# Editing a minibinder against Cse2/CasB

The target is the type I-E CRISPR-associated protein Cse2/CasB from Gammaproteobacteria: MENQTTEEATRSKTSGHEASRGHRFVAYLLERARNDKGLAARFRRADNPATEYQVWEVLADFGIDLEYRDQRLPFVTVGAAMMRAHAEKNGALSIGAGLAHSYPDGKESAPARARLRRLLACDSTEEACEVLRPILTLVQSRLGARLDYARLLNELSWFHRYGERTRARWAQDFFRGHFKEEEGA

The starting design is a 70-residue minibinder: MSEEERRLKAELRELVDELFALAGFGFGIPGVSITLAEIEAASPEELRREIRRFRAAVKEARRRMDEADR

Backbone model:
């Protein structure tokens, strides 16, 4: 077996971040929303407890166990953000980088650092989703649909187990300050 | 599909997703993968074998992560 063939198979399976649960959901939601504007509208308000139930059919259809709030919350939180941002594809920015880029002063911004501190203080999926809602609104208003929503969804889905490392990565991305932004809208 | 078969498929999917999360932190285990189609088509015996393999991979990835955190 040639080393290149093995690397190609590994790359295909490792670039299966497009095949992760988060990537599969993002693709699924984007496809559903393209053909159903009413669904897109319901998802925009799904991160609200009063209206979350309006997308439960979609979550169940995707295979999410509705009995477990920690399983539902990442999907409604990120899905609402995607639909409010009018995402047409998964973006490239982590939430840490996105937060920094939402402020003109970037990582030097005192308000940006204050928001980061609140996010880093979270120690549960529920708390992280709650703190993220206003942050996602800010990022959408400043940057549009540039977040790597699939990555964020995976991070939140495993926050209960890998939250310490997730928070460290978010801080690192915030203080590194920088992914090259694509030119354009 | 039997209740046991449903539980086995759900467990394997969860292990696959966990290993993906660990790989995202830099602790992936080469050569351990399975597609959703393969999970859906697998017999109970194949599922149990894959679950053992993925449990071992997750355990090793966690060990490497814990070692790196020292």
């Amino acid at each position: 077996m040639e080393n290149q063939t093995t690397e190609e198979a590994t790359r295909s399976k490792t670039s299966g971040h497009e095949a992760s649960r988060g990537h599969r959901f993002v693709a699924y939601l984007l496809e559903r929303a393209r053909n159903d504007k009413g669904l897109a509208a319901r998802f925009r308000r799904a991160d609200n407890p009063a209206t979350e139930y309006q997308v439960w059919e979609v979550l169940a259809d995707f295979g999410i166990d509705l009995e477990y709030r920690d399983q539902r919350l990442p999907f409604v939180t990120v899905g609402a953000a995607m639909m409010r941002a009018h995402a047409e594809k998964n973006g490239a920015l982590s939430i840490g980088a996105g937060l920094a880029h939402s402020y003109p002063d970037g990582k030097e911004s005192a308000p940006a650092r204050a928001r980061l501190r609140r996010l880093l203080a979270c120690d549960s999926t529920e708390e992280a989703c709650e703190v993220l809602r206003p942050i996602l609104t800010l990022v959408q208003s400043r940057l549009g649909a540039r977040l790597d929503y699939a990555r964020l969804l995976n991070e939140l889905s495993w926050f209960h187990r890998y939250g310490e490392r997730t928070r460290a990565r978010w801080a690192q991305d915030f203080f590194r300050g920088h992914f090259k932004e694509e030119e354009g809208a | 599909m039997s209740e046991e078969e449903r539980r086995l498929k759900a467990e394997l999917r969860e292990l696959v997703d966990e290993l993906f999360a660990l790989a995202g932190f830099g602790f992936g285990i080469p050569g351990v993968s399975i597609t959703l189609a393969e999970i859906e088509a697998a017999s109970p015996e194949e599922l149990r074998r894959e679950i053992r393999r993925f449990r071992a991979a997750v355990k090793e990835a966690r060990r490497r992560m814990d070692e790196a955190d020292r």

The site joins the target's N-terminal region, around Ser20, Arg21 and Arg24, to a helical stretch bearing Trp158, Arg161, Tyr162, Arg165 and Arg169. It offers aromatic rings amid positive charge, met mainly by the binder's first helix. All structures and binding outcomes here are computed, and none has been tested experimentally.

Every edit is to the binder, and its contact partners are target residues. Each variant is built from and compared with the incumbent, the best design so far.

## p.Gly24Ala and p.Phe25Ala

In helix 1, Gly24 hydrogen-bonds to Arg169 through its backbone, and Phe25 rests against Tyr162, Arg165 and Thr166. If both become alanine, does predicted binding go down?

Yes, it drops sharply, and no reliable binding arrangement emerges. Losing the ring may empty the interface, or a methyl group may not suit the glycine's position.

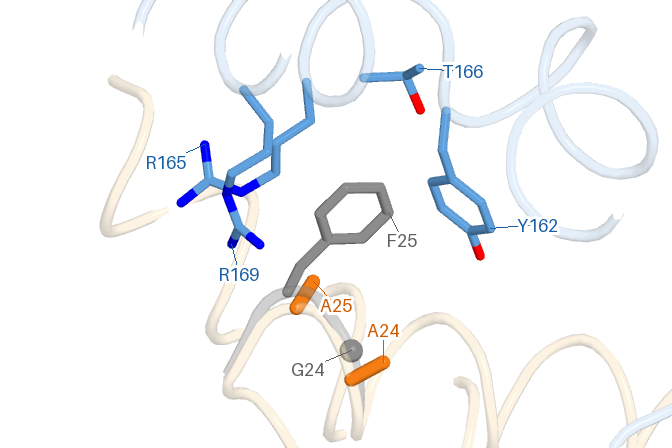
p.Gly24Ala and p.Phe25Ala overlaid on the earlier pose near Tyr162, Arg165, Thr166 and Arg169, with old side chains gray, new ones orange and target residues blue. These views use one predicted model apiece and draw its polar contacts as dashes; the text counts only contacts that most of the models share.

## p.Leu22Phe and p.Phe27Met

Leu22 in helix 1 touches Tyr162, and Phe27 in the following loop lies against Arg165. Does this variant represent an improvement in predicted binding?

No, a large regression, with no dependable placement on the target. Crowding at 22 or losing a flat face against arginine could be responsible.

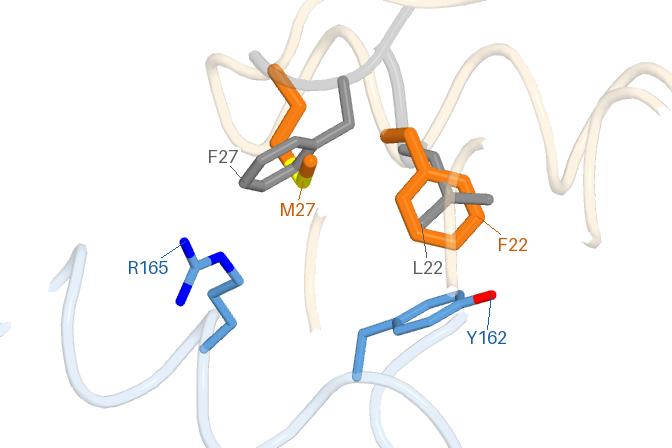
p.Leu22Phe and p.Phe27Met overlaid on the earlier pose near Tyr162 and Arg165.

## p.Glu18Pro and p.Met65Phe

The binder's Glu18, in helix 1, touches Trp158 and Tyr162, hydrogen-bonds to the latter and forms a salt bridge with Arg161. Met65 in helix 3 meets Tyr162 and Arg165. Do these edits raise, lower or preserve modeled binding?

They lower it. The binder moves, and Phe65 keeps both partners while Pro18 retains only Trp158. Proline supplies no polar group and may also distort the helix.

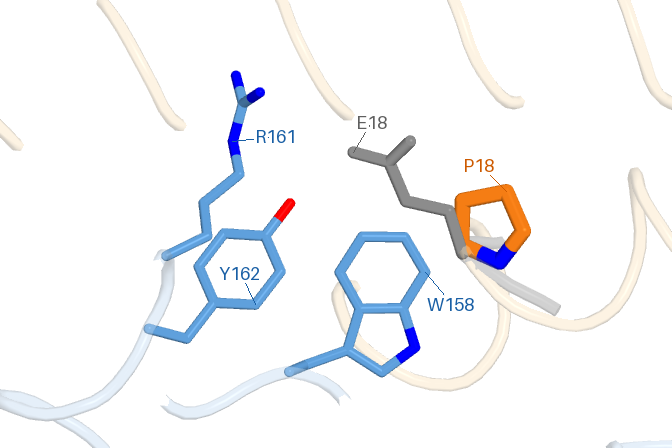
p.Glu18Pro beside Trp158, Arg161 and Tyr162.

## p.Glu5Ala and p.Ala21Phe

In helix 1, Glu5 has no stable partner and Ala21 touches Trp158. Would the binder be expected to bind better or worse after these edits?

Better, and this becomes the incumbent. Ala5 stays clear of the target, while Phe21 reaches Asn154, Glu155, Trp158 and Tyr162. As the binder resettles, its Asp17 trades a salt bridge with Arg24 for a hydrogen bond to Trp158, and Phe25 leaves Tyr162. The new ring probably fills space alanine left open, though it is not tested alone.

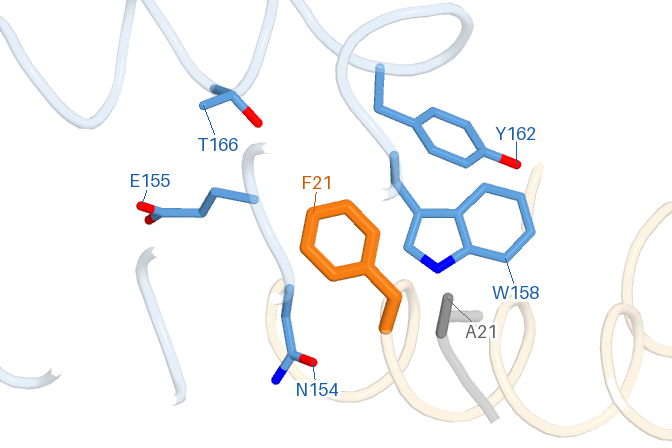
p.Ala21Phe among Asn154, Glu155, Trp158, Tyr162 and Thr166.

## p.Leu22Phe and p.Glu50Trp

Leu22 contacts Tyr162, while Glu50 in helix 3 has no lasting contact. Is this variant a predicted improvement over the incumbent?

No, it is a long step backward. Phe22 still meets Tyr162 and Trp50 finds no partner, but the binder shifts: Phe21 loses Asn154 and Glu155, and Glu14 loses its salt bridge to Arg21. Bulk at 22 may dislodge the neighboring ring.

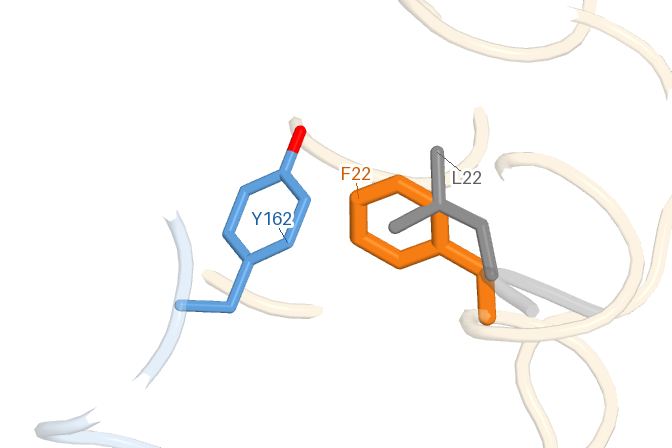
p.Leu22Phe beside Tyr162.

## p.Glu18Tyr and p.Ile34Asp

The binder's Glu18 bonds to Arg161 and Tyr162, and the loop residue Ile34 has no regular partner. Could you tell me whether these edits improve predicted affinity?

No, it falls steeply, leaving no credible docked structure. Tyrosine may be too large here, or aspartate may unsettle the binder's fold.

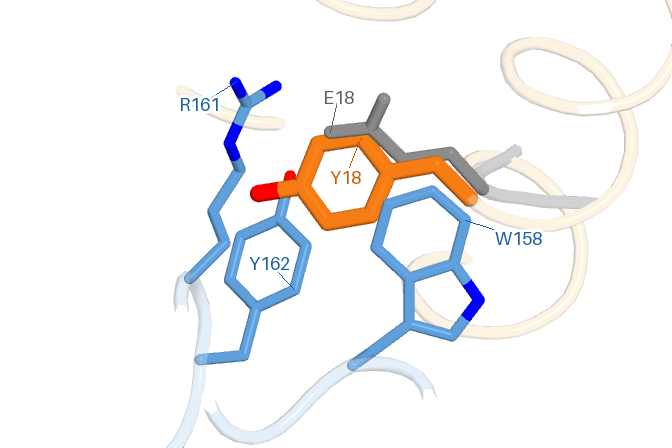
p.Glu18Tyr overlaid on the earlier pose near Trp158, Arg161 and Tyr162.

## p.Phe20Glu and p.Leu36Glu

Phe20 in helix 1 leans on Ser20, and Leu36 in helix 2 on Arg24. If both become glutamate, does computed binding go down?

No, it holds roughly steady, and the incumbent stays. The binder adjusts, with Glu20 only grazing His17, Ala19 and Ser20, and Glu36 disengaged. Neither original contact seems essential.

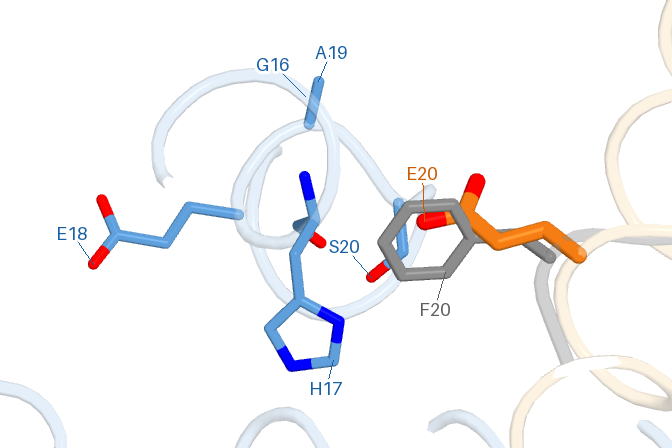
p.Phe20Glu beside target residues Gly16 through Ser20.

## p.Glu14Tyr and p.Arg53Asp

Glu14 in helix 1 pairs with Arg21, while Arg53 in helix 3 has no steady partner. Does this variant improve modeled binding?

No, it is neither clearly better nor worse. Tyr14 lies against Trp158, and Asp53 remains unengaged. The binder's Asp17 loses Trp158 and switches its salt bridge from Arg21 to Arg24, so gains and losses may cancel.

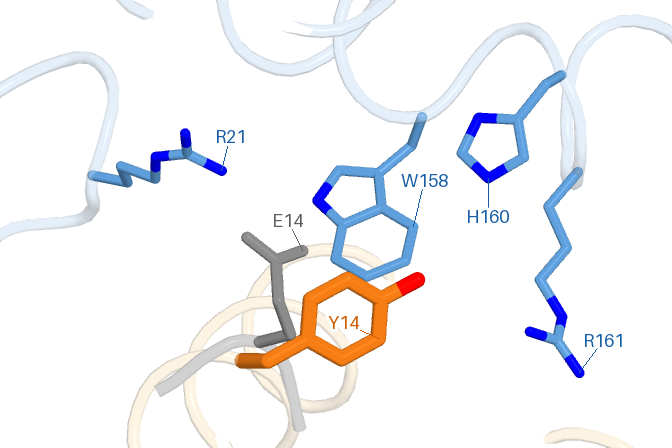
p.Glu14Tyr near Arg21, Trp158, His160 and Arg161.

## p.Asp17Ser and p.Phe20Asn

Asp17 in helix 1 touches and hydrogen-bonds to Arg21 and Trp158, also forming a salt bridge with the arginine. Phe20 touches Ser20. Do these edits raise, lower or preserve predicted binding?

They roughly preserve it. Ser17 keeps only the hydrogen bond to Trp158, and Asn20 has no stable contact. Negative charge at 17 appears dispensable.

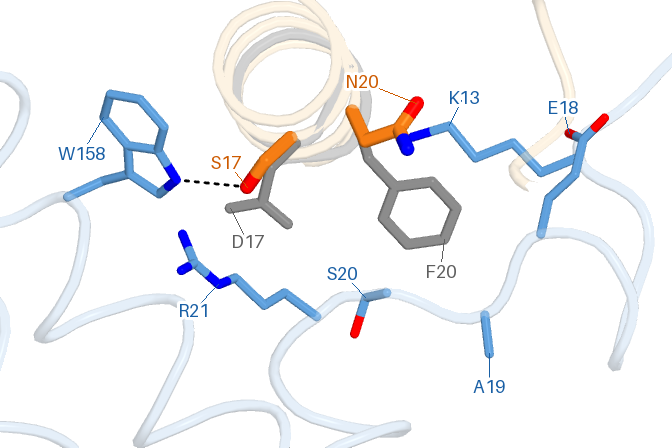
p.Asp17Ser and p.Phe20Asn near the target's Ala19, Ser20, Arg21 and Trp158.

## p.Phe20Leu and p.Arg55Glu

Phe20 rests on Ser20, and Arg55 in helix 3 makes no consistent contact. Would the binder bind better or worse after these edits?

Better, by prediction, and both pass into the new incumbent. After some repositioning, Leu20 touches Ala19 as well as Ser20, while Glu55 has no partner. Leucine may fit these small residues more snugly, or added negative charge may suit the arginine-rich site from a distance.

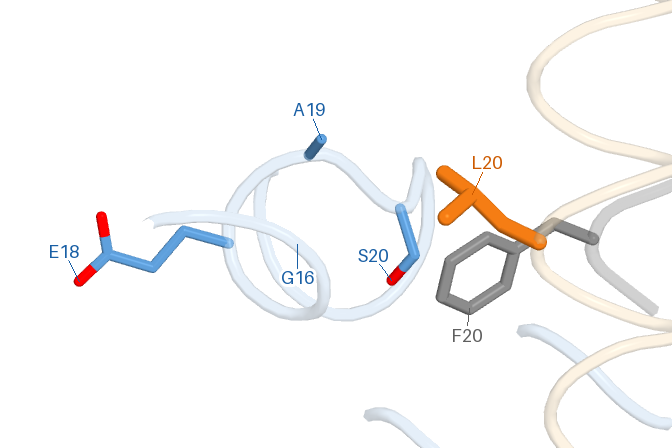
p.Phe20Leu beside the target's Gly16, Glu18, Ala19 and Ser20.

## p.Leu22Tyr and p.Glu38Asp

Leu22 meets Tyr162, and Glu38 in helix 2 sits near the like-charged target residue Glu8. Is this variant a modeled improvement over the incumbent?

No, it is a major setback. Tyr22 touches and hydrogen-bonds to Tyr162, and Asp38 escapes the like charge, so these contacts do not explain the loss. The binder does move, perhaps again to accommodate a ring at 22.

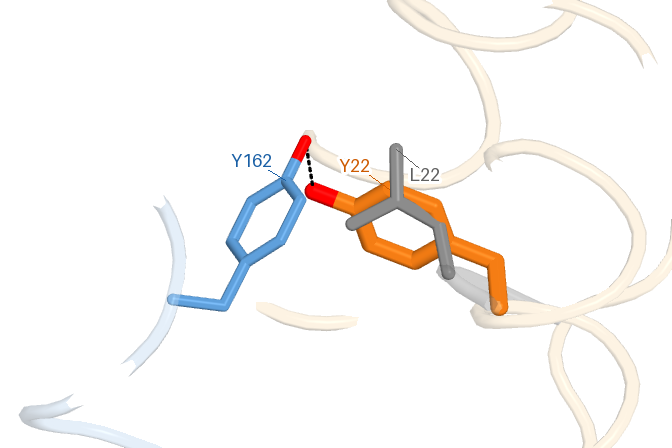
p.Leu22Tyr beside Tyr162.

## p.Phe21Asn and p.Met65Trp

Phe21 spans Asn154, Glu155, Trp158 and Tyr162, while Met65 meets Tyr162 and Arg165. Could you say whether these edits improve expected affinity?

No, it drops greatly. Asn21 keeps only Trp158 and Trp65 only Arg165. In the altered arrangement, Phe25 and Phe27 both leave Arg165. Reduced cover over the target's aromatic rings is a plausible cause.

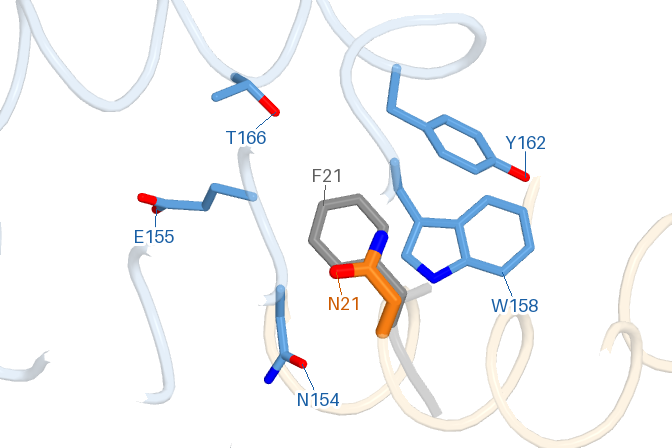
p.Phe21Asn among Asn154, Glu155, Trp158, Tyr162 and Thr166.

## p.Phe27Tyr and p.Asp69Ser

Phe27 lies against Arg165, which also forms a salt bridge with Asp69 in helix 3. With these edits, does predicted binding go down?

No, it stays about level. The binder shifts, and both new residues hydrogen-bond to Arg165, apparently making up for the old contacts.

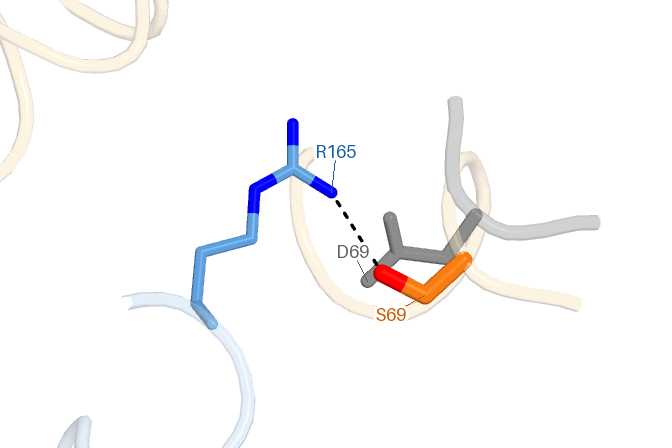
p.Asp69Ser beside Arg165.

## p.Phe21Val and p.Met65Trp

Phe21 reaches from Asn154 to Tyr162, and Met65 lies against Tyr162 and Arg165. Does this variant represent a gain in computed binding?

No, a severe regression. The binder is displaced, with Val21 touching only Trp158 and Trp65 only Arg165. A small nonpolar residue at 21 fares like asparagine, though the tryptophan shared by both variants could be responsible.

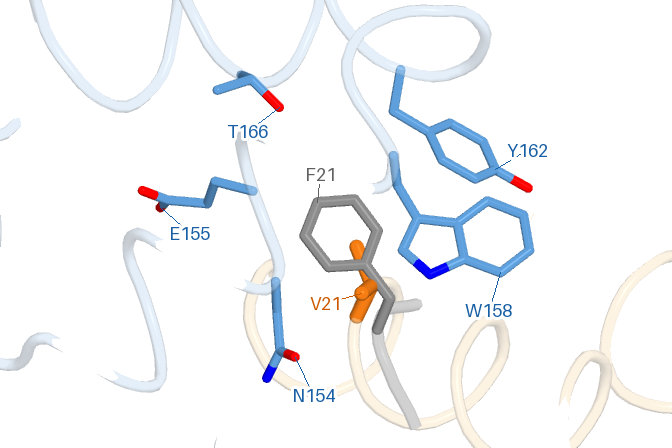
p.Phe21Val among Asn154, Glu155, Trp158, Tyr162 and Thr166.

## p.Glu14Tyr and p.Glu18Asp

The binder's Glu14 pairs with Arg21, and its Glu18 bonds to Arg161 and Tyr162. Do these edits raise, lower or preserve modeled binding?

They essentially preserve it, despite some movement. Tyr14 meets Trp158. Asp18 loses the salt bridge but still touches both aromatic residues and hydrogen-bonds to Tyr162, suggesting that this bond matters more than reaching Arg161.

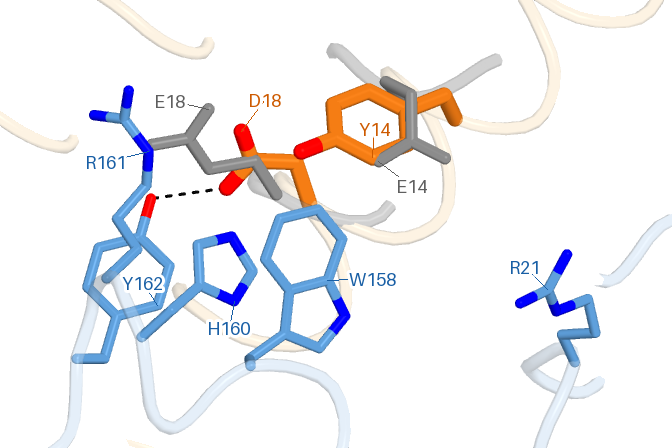
p.Glu14Tyr and p.Glu18Asp near Arg21, Trp158, Arg161 and Tyr162.

## p.Phe21Leu and p.Leu22Tyr

Phe21 covers the patch around Trp158, and both it and Leu22 touch Tyr162. Would binding be predicted to get better or worse after these edits?

Much worse, with no trustworthy bound arrangement. Tyr22 has already accompanied a large loss, so leucine at 21 cannot be judged separately.

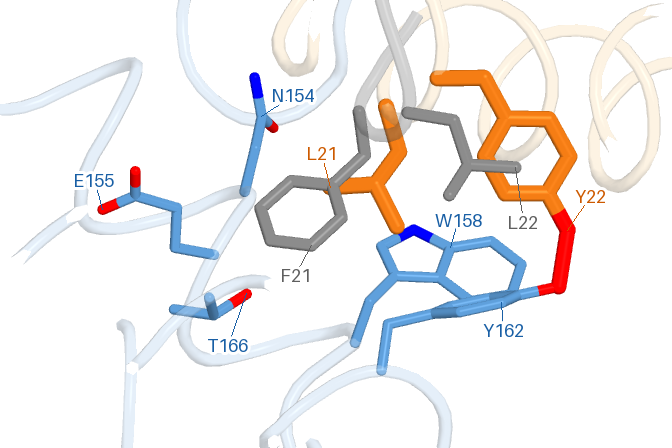
p.Phe21Leu and p.Leu22Tyr overlaid on the earlier pose near Asn154, Glu155, Trp158 and Tyr162.

## p.Glu18Leu and p.Gly26Val

The binder's Glu18 engages Trp158, Arg161 and Tyr162, while the loop residue Gly26 has no stable contact. Is this variant an improvement over the incumbent?

No, predicted binding is far weaker. Leu18 touches both rings but makes neither polar bond, Val26 finds no partner, and Phe27 leaves Arg165 as the binder shifts. Lost polar bonding or a strained loop could each explain it.

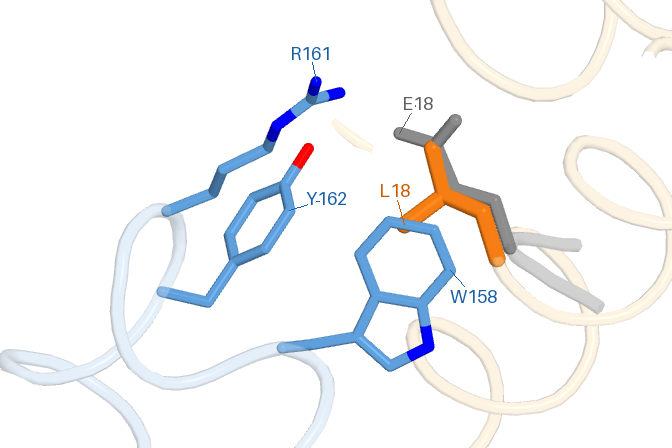
p.Glu18Leu beside Trp158, Arg161 and Tyr162.

## What does this target want from a binder?

The best design carries p.Glu5Ala, p.Phe20Leu, p.Ala21Phe and p.Arg55Glu, and is predicted to bind far better than the start, with a confidently modeled interface.

Its sequence is: MSEEARRLKAELRELVDELLFLAGFGFGIPGVSITLAEIEAASPEELRREIRRFEAAVKEARRRMDEADR

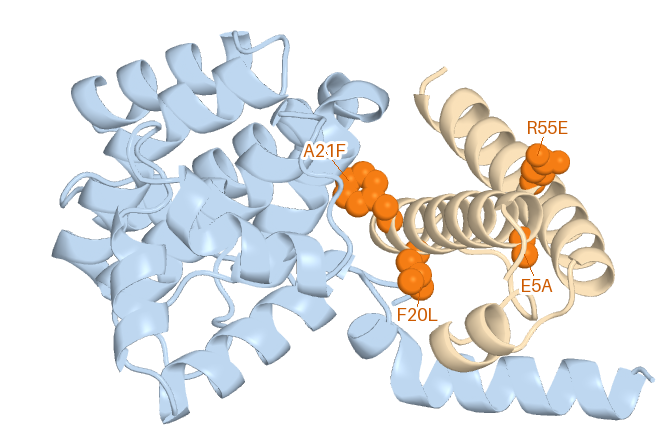
The final complex, with the target pale blue, the binder pale orange and side chains that differ from the start as orange spheres.

The predictions favor a binder that covers Trp158 and Tyr162 with phenylalanine at 21, leucine at 22, and an acidic residue at 18 that hydrogen-bonds to Tyr162. They support keeping Gly24 and Phe25 near Arg169 and Arg165, and flexible methionine at 65. Leucine suits position 20, beside the target's Ala19 and Ser20.

Binder positions 14, 17 and 36 look tolerant, as do 27 and 69 when they still engage Arg165. The predictions disfavor rings at 22 or 65, smaller residues at 21, and proline, leucine or tyrosine at 18. Because every edit comes with a partner, these preferences remain inferences.